# Side-chain swaps in a nanobody designed against a plant glutathione transferase

The target was a glutathione transferase from Pentapetalae, possibly a single domain of it: MFLYSWLQVLQSIWGGVFLKEGKEQEEGFAASMENLKYLEEEIRGKKFFGGETIGLADIALGWLAHYLDIVEEIVGLKLIDQEKFPSLAAWKQEFANAPIIRENWPDRDKLVTKFVAVREANLGKGTPK

The starting binder was a nanobody (VHH) of 121 residues: QLQLVESGGGLVQPGGSLRLSCAASGFGVNQYYSAWVRQPHGKGLEYIATINFDGSSIWYSDSVKGRFTISRDNAKNTLYLQMNSLKPEDTAMYYCARLARRSGGQAVLYKGQGTQVTVSS

A model of the two together, with the target as the first chain:
């Protein structure tokens, strides 16, 4: 049950926002906002999805803590807005700064470079300026 | 989809002031990285001011720093550029823009039709 919500979040953000532009991206952004609303409700009042400590749900959502900031930077859109999603914003900070998590994530600058390249390859035929 | 409409340009004497407006639809102005860019006739785009999602980080190019102010009104979904102490060198087509990141750094993803600013005696 909770796993299916995670997959919907990933699909709407990656497929709907990161790999799109124009009207399709606007639709993906709206879908992402609805999906994030459910996660905000679930994390409200908790430090982690697993409660006081990192659990399975937190690990499954770990990409959100690290990759979403990179996605936001690259597409130029804010998805986890502090005003709209305060509990998710707090969770993202707590998860990203946990020692085991911080030591095991790839270099951010290298990830940004890879993500830009992937996005440009996906968009190279579709978006005039 | 995002639509951007610039207005407020015109002819003004050196030392004068203008306020440019950018009406946005599709996304809220607090949901994307915003910029003002300008293009003098026959020249490339120059980034002149940027503002992040919550307004906490604002950047100005050295050519306009201290004279221009970027701001926004979330309720009207509008981005502004207040231009003071205008110089002939500020003559250009002015665009508001949504930025995104490309391989070479920040790039304009969308811009409007532009509004002409002419500073002349």
């Amino acid at each position: 049950m909770f796993l299916y919500s995670w997959l919907q979040v990933l699909q709407s953000i990656w497929g709907g926002v990161f790999l799109k532009e124009g009207k399709e991206q606007e639709e993906g952004f709206a879908a992402s906002m609805e999906n994030l609303k459910y996660l905000e409700e679930e994390i409200r009042g908790k430090k982690f999805f697993g409660g006081e400590t990192i659990g399975l749900a937190d690990i499954a959502l770990g990409w959100l803590a690290h990759y979403l900031d990179i996605v936001e930077e690259i597409v130029g859109l804010k998805l986890i807005d502090q005003e709209k999603f305060p509990s998710l914003a707090a969770w993202k900070q707590e998860f990203a700064n946990a020692p085991i998590i911080r030591e095991n994530w790839p270099d951010r600058d290298k990830l940004v470079t890879k993500f830009v390249a992937v996005r440009e390859a996906n968009l190279g035929k579709g978006t005039p300026k | 989809q995002l639509q951007l409409v610039e207005s407020g340009g015109g002819l003004v004497q050196p030392g004068g002031s203008l306020r440019l407006s950018c009406a946005a639809s599709g996304f809220g102005v607090n949901q994307y990285y915003s910029a003002w860019v300008r293009q003098p006739h026959g020249k490339g785009l120059e980034y002149i001011a940027t503002i992040n999602f919550d307004g906490s980080s604002i950047w100005y190019s050295d050519s306009v720093k201290g004279r221009f102010t970027i701001s926004r009104d979330n309720a009207k979904n509008t981005l502004y550029l207040q231009m003071n102490s205008l110089k002939p060198e500020d003559t250009a087509m002015y665009y508001c823009a949504r930025l995104a990141r490309r391989s070479g750094g920040q790039a304009v993803l969308y811009k409007g039709q532009g509004t002409q600013v002419t500073v002349s005696s």

The site comprised target helix segments at Q25 to F29, E72 to V75 and V112 to L123, together with loop residues E21 and G76 to K78. It offered nonpolar side chains, exposed backbone and several glutamates. Numbering is sequential along each chain and follows no antibody scheme.

All structures were predicted, and the binding outcomes were computed from them, not measured. Each variant was made from, and compared with, the best design up to that point, called the parent sequence.

Variant 1. S103D was predicted to bind more weakly. Binder S103 had hydrogen-bonded to target E120 through both backbone and side chain, whereas the variant could not be placed reliably on the target. Aspartate would bring a negative charge up to that glutamate, so repulsion was a likely cause.

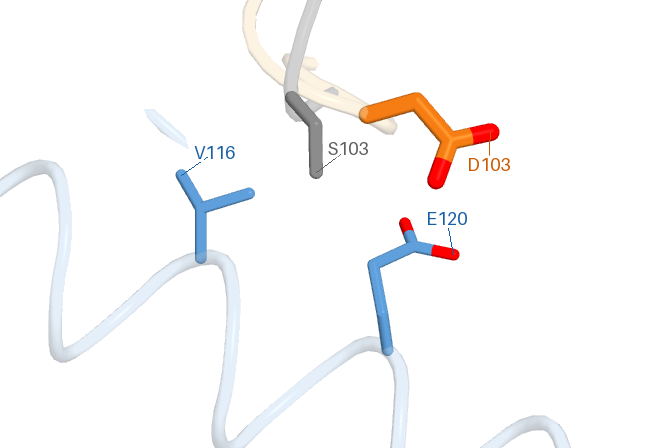
S103D is shown with target V116 and E120, the old side chain in gray, the new one in orange and target residues in blue. Only one of the repeated predictions is pictured each time, with dashes for its possible hydrogen bonds; the discussion ignores those that don't recur across predictions.

Variant 2. R98N also gave weaker predicted binding. The binder's arginine had hydrogen-bonded to target Q25 and the backbone of V75 while lying against L77. With asparagine, the binding geometry became uncertain, probably because the shorter side chain could not span these partners.

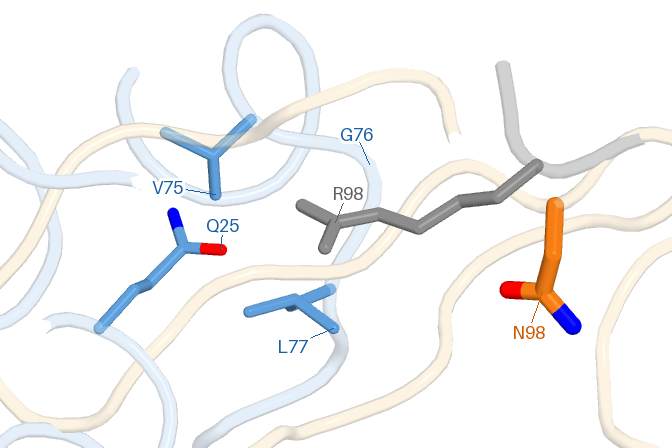
R98N is overlaid on the parent's pose, with target Q25, V75, G76 and L77.

Variant 3. With L109D, the nanobody was predicted to bind more weakly. Binder L109 had rested against target E21, and no dependable complex emerged after the swap. A carboxylate was plausibly a poor replacement for a neutral side chain beside that glutamate.

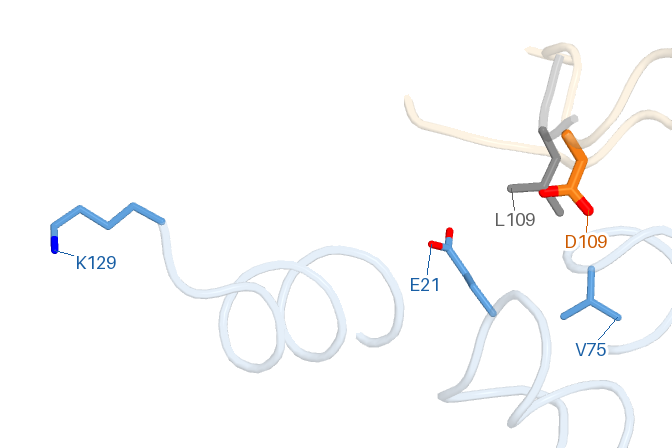
L109D is shown with target E21, V75 and K129.

Variant 4. The pair F27V+Y33Q weakened predicted binding. Binder F27 had lain against target E26, F29 and L77, while binder Y33 had touched target G76 and shared a backbone hydrogen bond with it. The variant's placement was uncertain. Valine would cover less of the surface occupied by the phenyl ring, a reasonable explanation, although neither swap was tested alone.

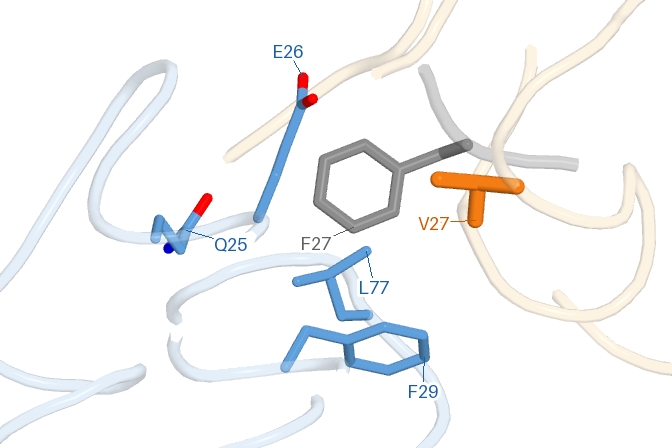
F27V is shown with target Q25, E26, F29 and L77.

Variant 5. G55S+L109A left predicted binding about the same, and the parent sequence was kept. Binder position 55 had no lasting contact with the target before or after. Alanine at 109 gave up the contact with target E21, and binder Y110 lost its hydrogen bond to the backbone of target G22. These contacts therefore seemed dispensable, suggesting that L109D had suffered more from added charge than from losing leucine.

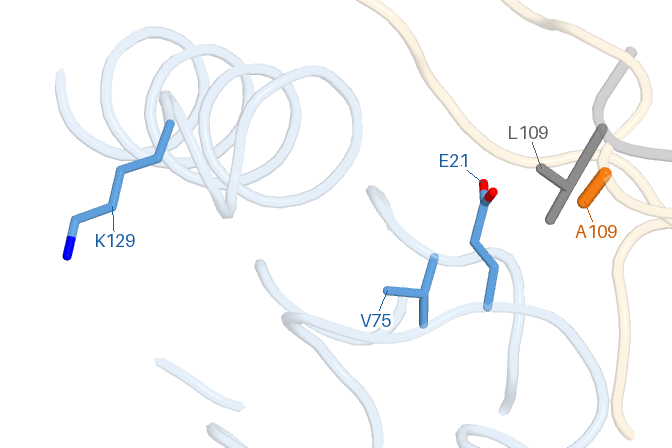
L109A is shown with target E21, V75 and K129.

Variant 6. V108Y+L109R was predicted to bind more weakly. Binder V108 had only grazed target K129, and binder L109 had leaned on target E21, but the variant yielded no trustworthy arrangement. Arginine might have been expected to pair with that glutamate. Position 109 may instead have tolerated neither sign of charge, or the bulky tyrosine may have been responsible.

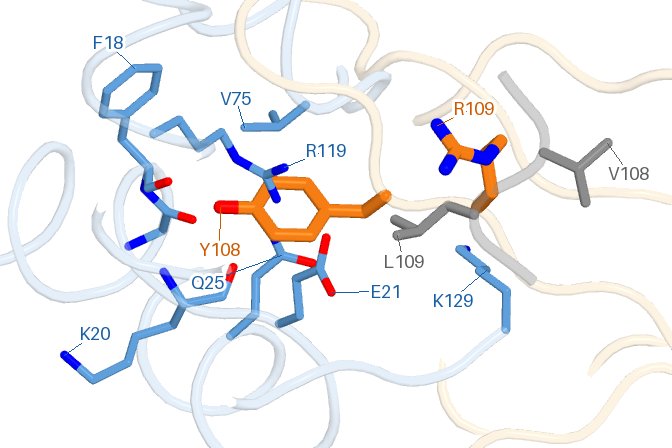
V108Y+L109R is overlaid on the parent's pose, with target residues including E21, Q25, V75, R119 and K129.

Variant 7. A100V+R101L was predicted to bind far more tightly and became the parent sequence. Binder V100 sat against target V75, as alanine had. Binder L101 kept the backbone hydrogen bond to target I74 and the contacts with I74 and V116, but lost arginine's salt bridge to E73 and its contact with V112. Nonpolar side chains probably suited this patch of valines and isoleucine, where the cost of stripping water from a charge could outweigh a salt bridge. The share due to each swap was not resolved.

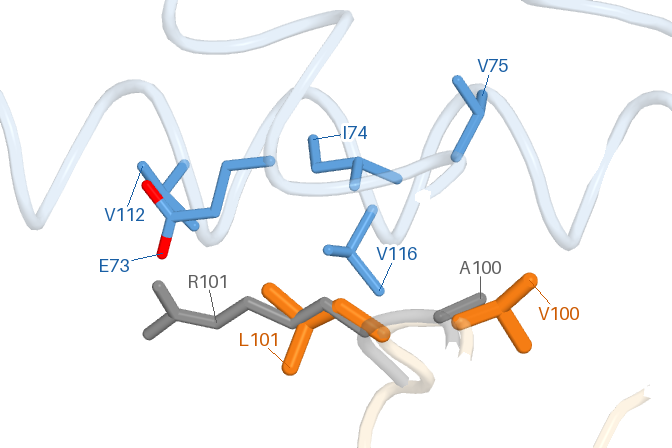
A100V+R101L is shown with target E73, I74, V75, V112 and V116.

Variant 8. Predicted binding was far weaker with V108A+Y110W. In the parent, binder V108 had no persistent target contact, and binder Y110 hydrogen-bonded to the backbone of target G22. The variant could not be positioned with confidence. Since that bond had disappeared harmlessly in variant 5, the bulk of tryptophan or a change in loop shape seemed a likelier cause than its loss.

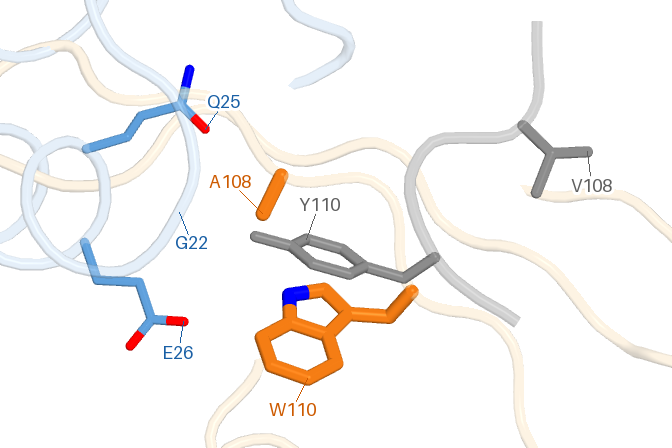
V108A+Y110W is overlaid on the parent's pose, with target G22, Q25 and E26.

Variant 9. F53R+V108S was likewise predicted to bind far more weakly. The ring of binder F53 had covered target E72, G76, L77 and K78, whereas binder V108 had no regular partner. No reliable binding mode remained. Replacing the ring with a flexible cation near target K78 was the more obvious liability, but an effect of the swap at 108 could not be excluded.

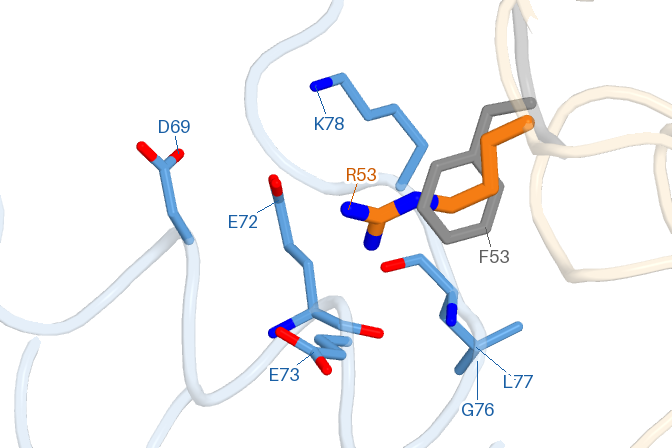
F53R is overlaid on the parent's pose, with target D69, E72, E73, G76, L77 and K78.

Variant 10. The single swap Y32F gave tighter predicted binding and was carried forward. Tyrosine and phenylalanine alike only brushed target G76 and L77. Removing the hydroxyl was thus favorable, though the contacts did not reveal why.

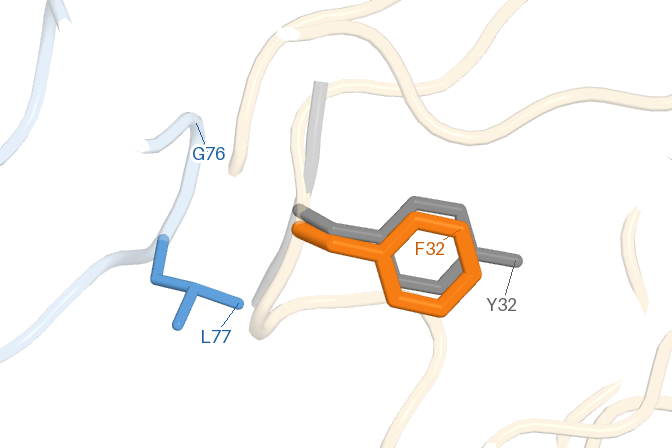
Y32F is shown with target G76 and L77.

Variant 11. Y33N+S103N was predicted to bind more tightly, and both swaps entered the parent sequence. Binder N33 preserved the contact and backbone hydrogen bond with target G76, neither of which required a ring. Binder N103 lost serine's hydrogen bonds to target E120 and only skimmed V116, while binder L109 regained contact with target E21. These changes did not clearly explain the gain. They did support the inference that S103D had suffered from its charge, since asparagine is similar in size to aspartate but neutral.

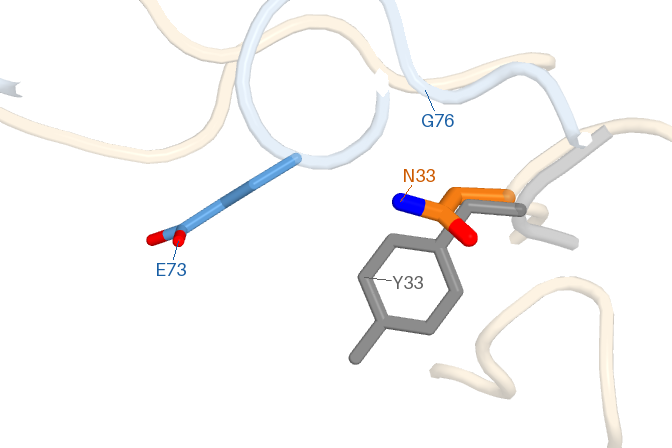
Y33N is shown with target E73 and G76.

Variant 12. With Q31K+L101R, predicted binding weakened. Binder K31 kept the backbone hydrogen bond to target K78, lay against that residue and formed a salt bridge with D81, but also approached the like charge of target K84. Binder R101 recovered its salt bridge to target E73 and its contact with V112. Repulsion between the lysines, or the return of charge to the nonpolar patch, may have outweighed the added contacts.

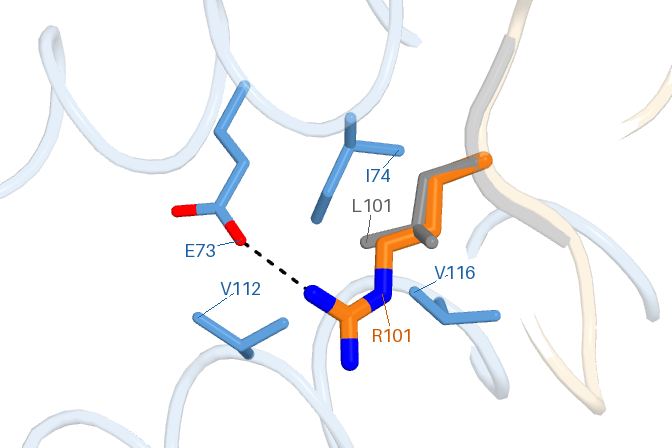
L101R is shown with target E73, I74, V112 and V116.

Variant 13. V100A+R102E was predicted to bind far more weakly. Binder R102 had formed salt bridges with target E21 and E120, despite lying near target R119. Glutamate lost those bridges and faced the same acidic residues with a like charge. This reversal probably accounted for much of the decline, although binder A100, which still touched target V75, offered less nonpolar surface than valine.

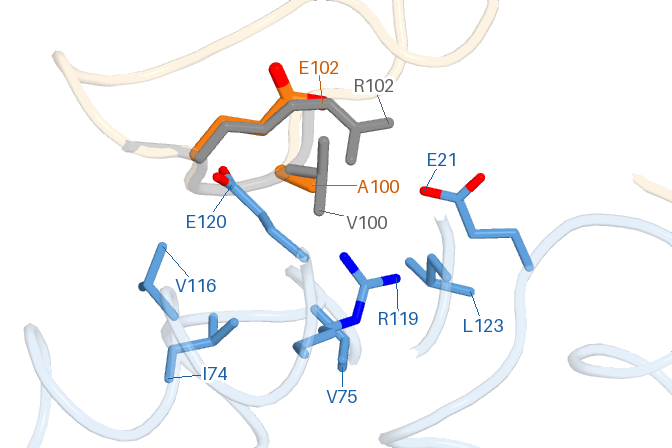
V100A+R102E is shown with target E21, I74, V75, V116, R119, E120 and L123.

Variant 14. N30W+Q31L made essentially no difference to predicted binding and was not retained. Binder W30, like asparagine before it, scarcely reached target K78, and binder L31 kept the backbone hydrogen bond with that residue. A contact made through the main chain could plausibly accommodate quite different side chains.

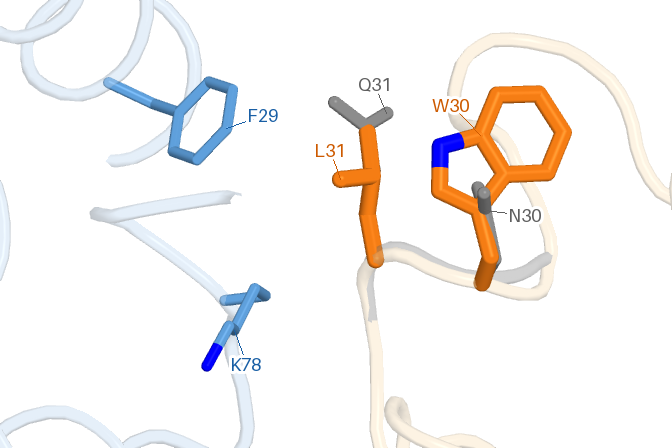
N30W+Q31L is shown with target F29 and K78.

Variant 15. F32Y+L101R was predicted to bind more weakly. Binder position 32 stayed at the fringe of target G76 and L77, and binder R101 again added a salt bridge to target E73 and a contact with V112. The result agreed with a preference for leucine at 101 but did not isolate it, because the favorable swap at 32 had also been undone.

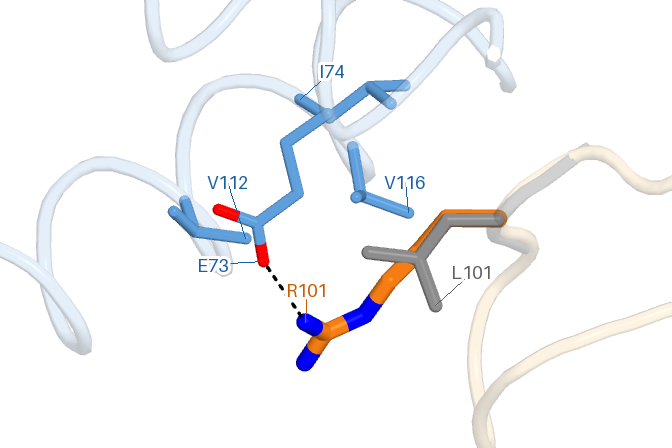
L101R is shown beside target E73, I74, V112 and V116.

Variant 16. R98S+L99F gave far weaker predicted binding. Binder R98 had engaged target Q25, V75 and L77, while binder L99 had only lightly touched target V75 and G76. The variant had no well-defined position on the target. As with R98N, a short side chain probably could not replace arginine's reach, and the larger residue at 99 may have added strain.

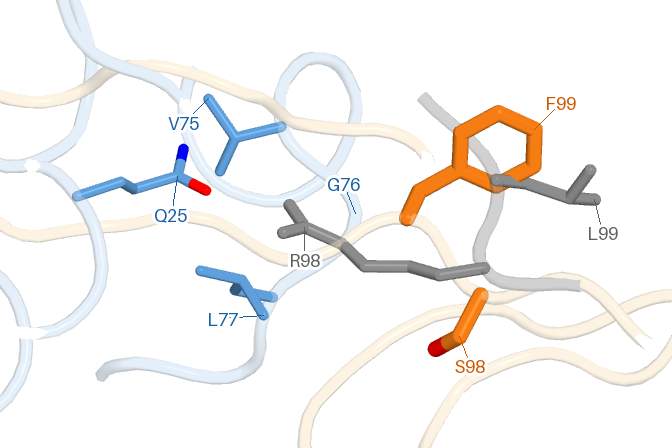
R98S+L99F is overlaid on the parent's pose, with target Q25, V75, G76 and L77.

The best design overall was variant 11, which carried Y32F+Y33N+A100V+R101L+S103N relative to the start. It was predicted to bind far more tightly than the starting nanobody, and its interface was modelled with confidence.

Its sequence was: QLQLVESGGGLVQPGGSLRLSCAASGFGVNQFNSAWVRQPHGKGLEYIATINFDGSSIWYSDSVKGRFTISRDNAKNTLYLQMNSLKPEDTAMYYCARLVLRNGGQAVLYKGQGTQVTVSS

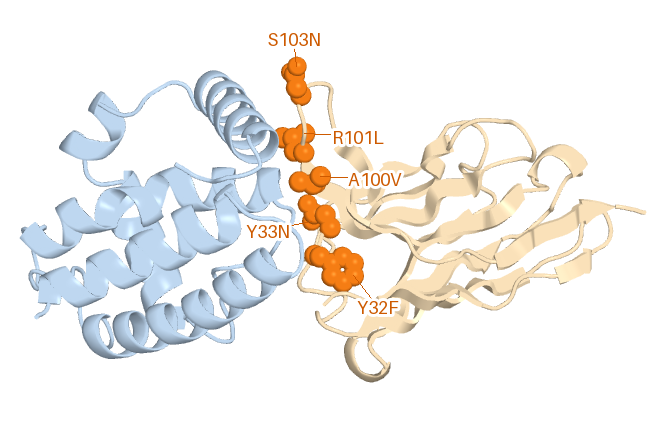
The whole final complex is shown with the target in pale blue, the binder in pale orange and the side chains that differ from the start as orange spheres.

Against this target, the predictions favored a binder loop with long, positively charged residues flanking a nonpolar center. Binder R98 reached target Q25 and the backbone of V75, binder V100 and L101 covered target I74, V75 and V116, and binder R102 paired with target E21 and E120. They also favored keeping aromatic rings at binder positions 27 and 53, against target L77 and its neighbors, and preferred phenylalanine to tyrosine at 32. Binder positions 31 and 33 bonded through their backbones to target K78 and G76, with glutamine or leucine serving at 31 and asparagine at 33. Most of these preferences were inferred from paired swaps.

The predictions disfavored acidic side chains at binder positions 102, 103 and 109, all near target glutamates, and short replacements for binder R98. Variants with arginine at binder position 101 or 109, tryptophan at 110 or a replacement for V108 also fared worse, though always in combination with another swap. An added salt bridge was not in itself a sign of tighter predicted binding.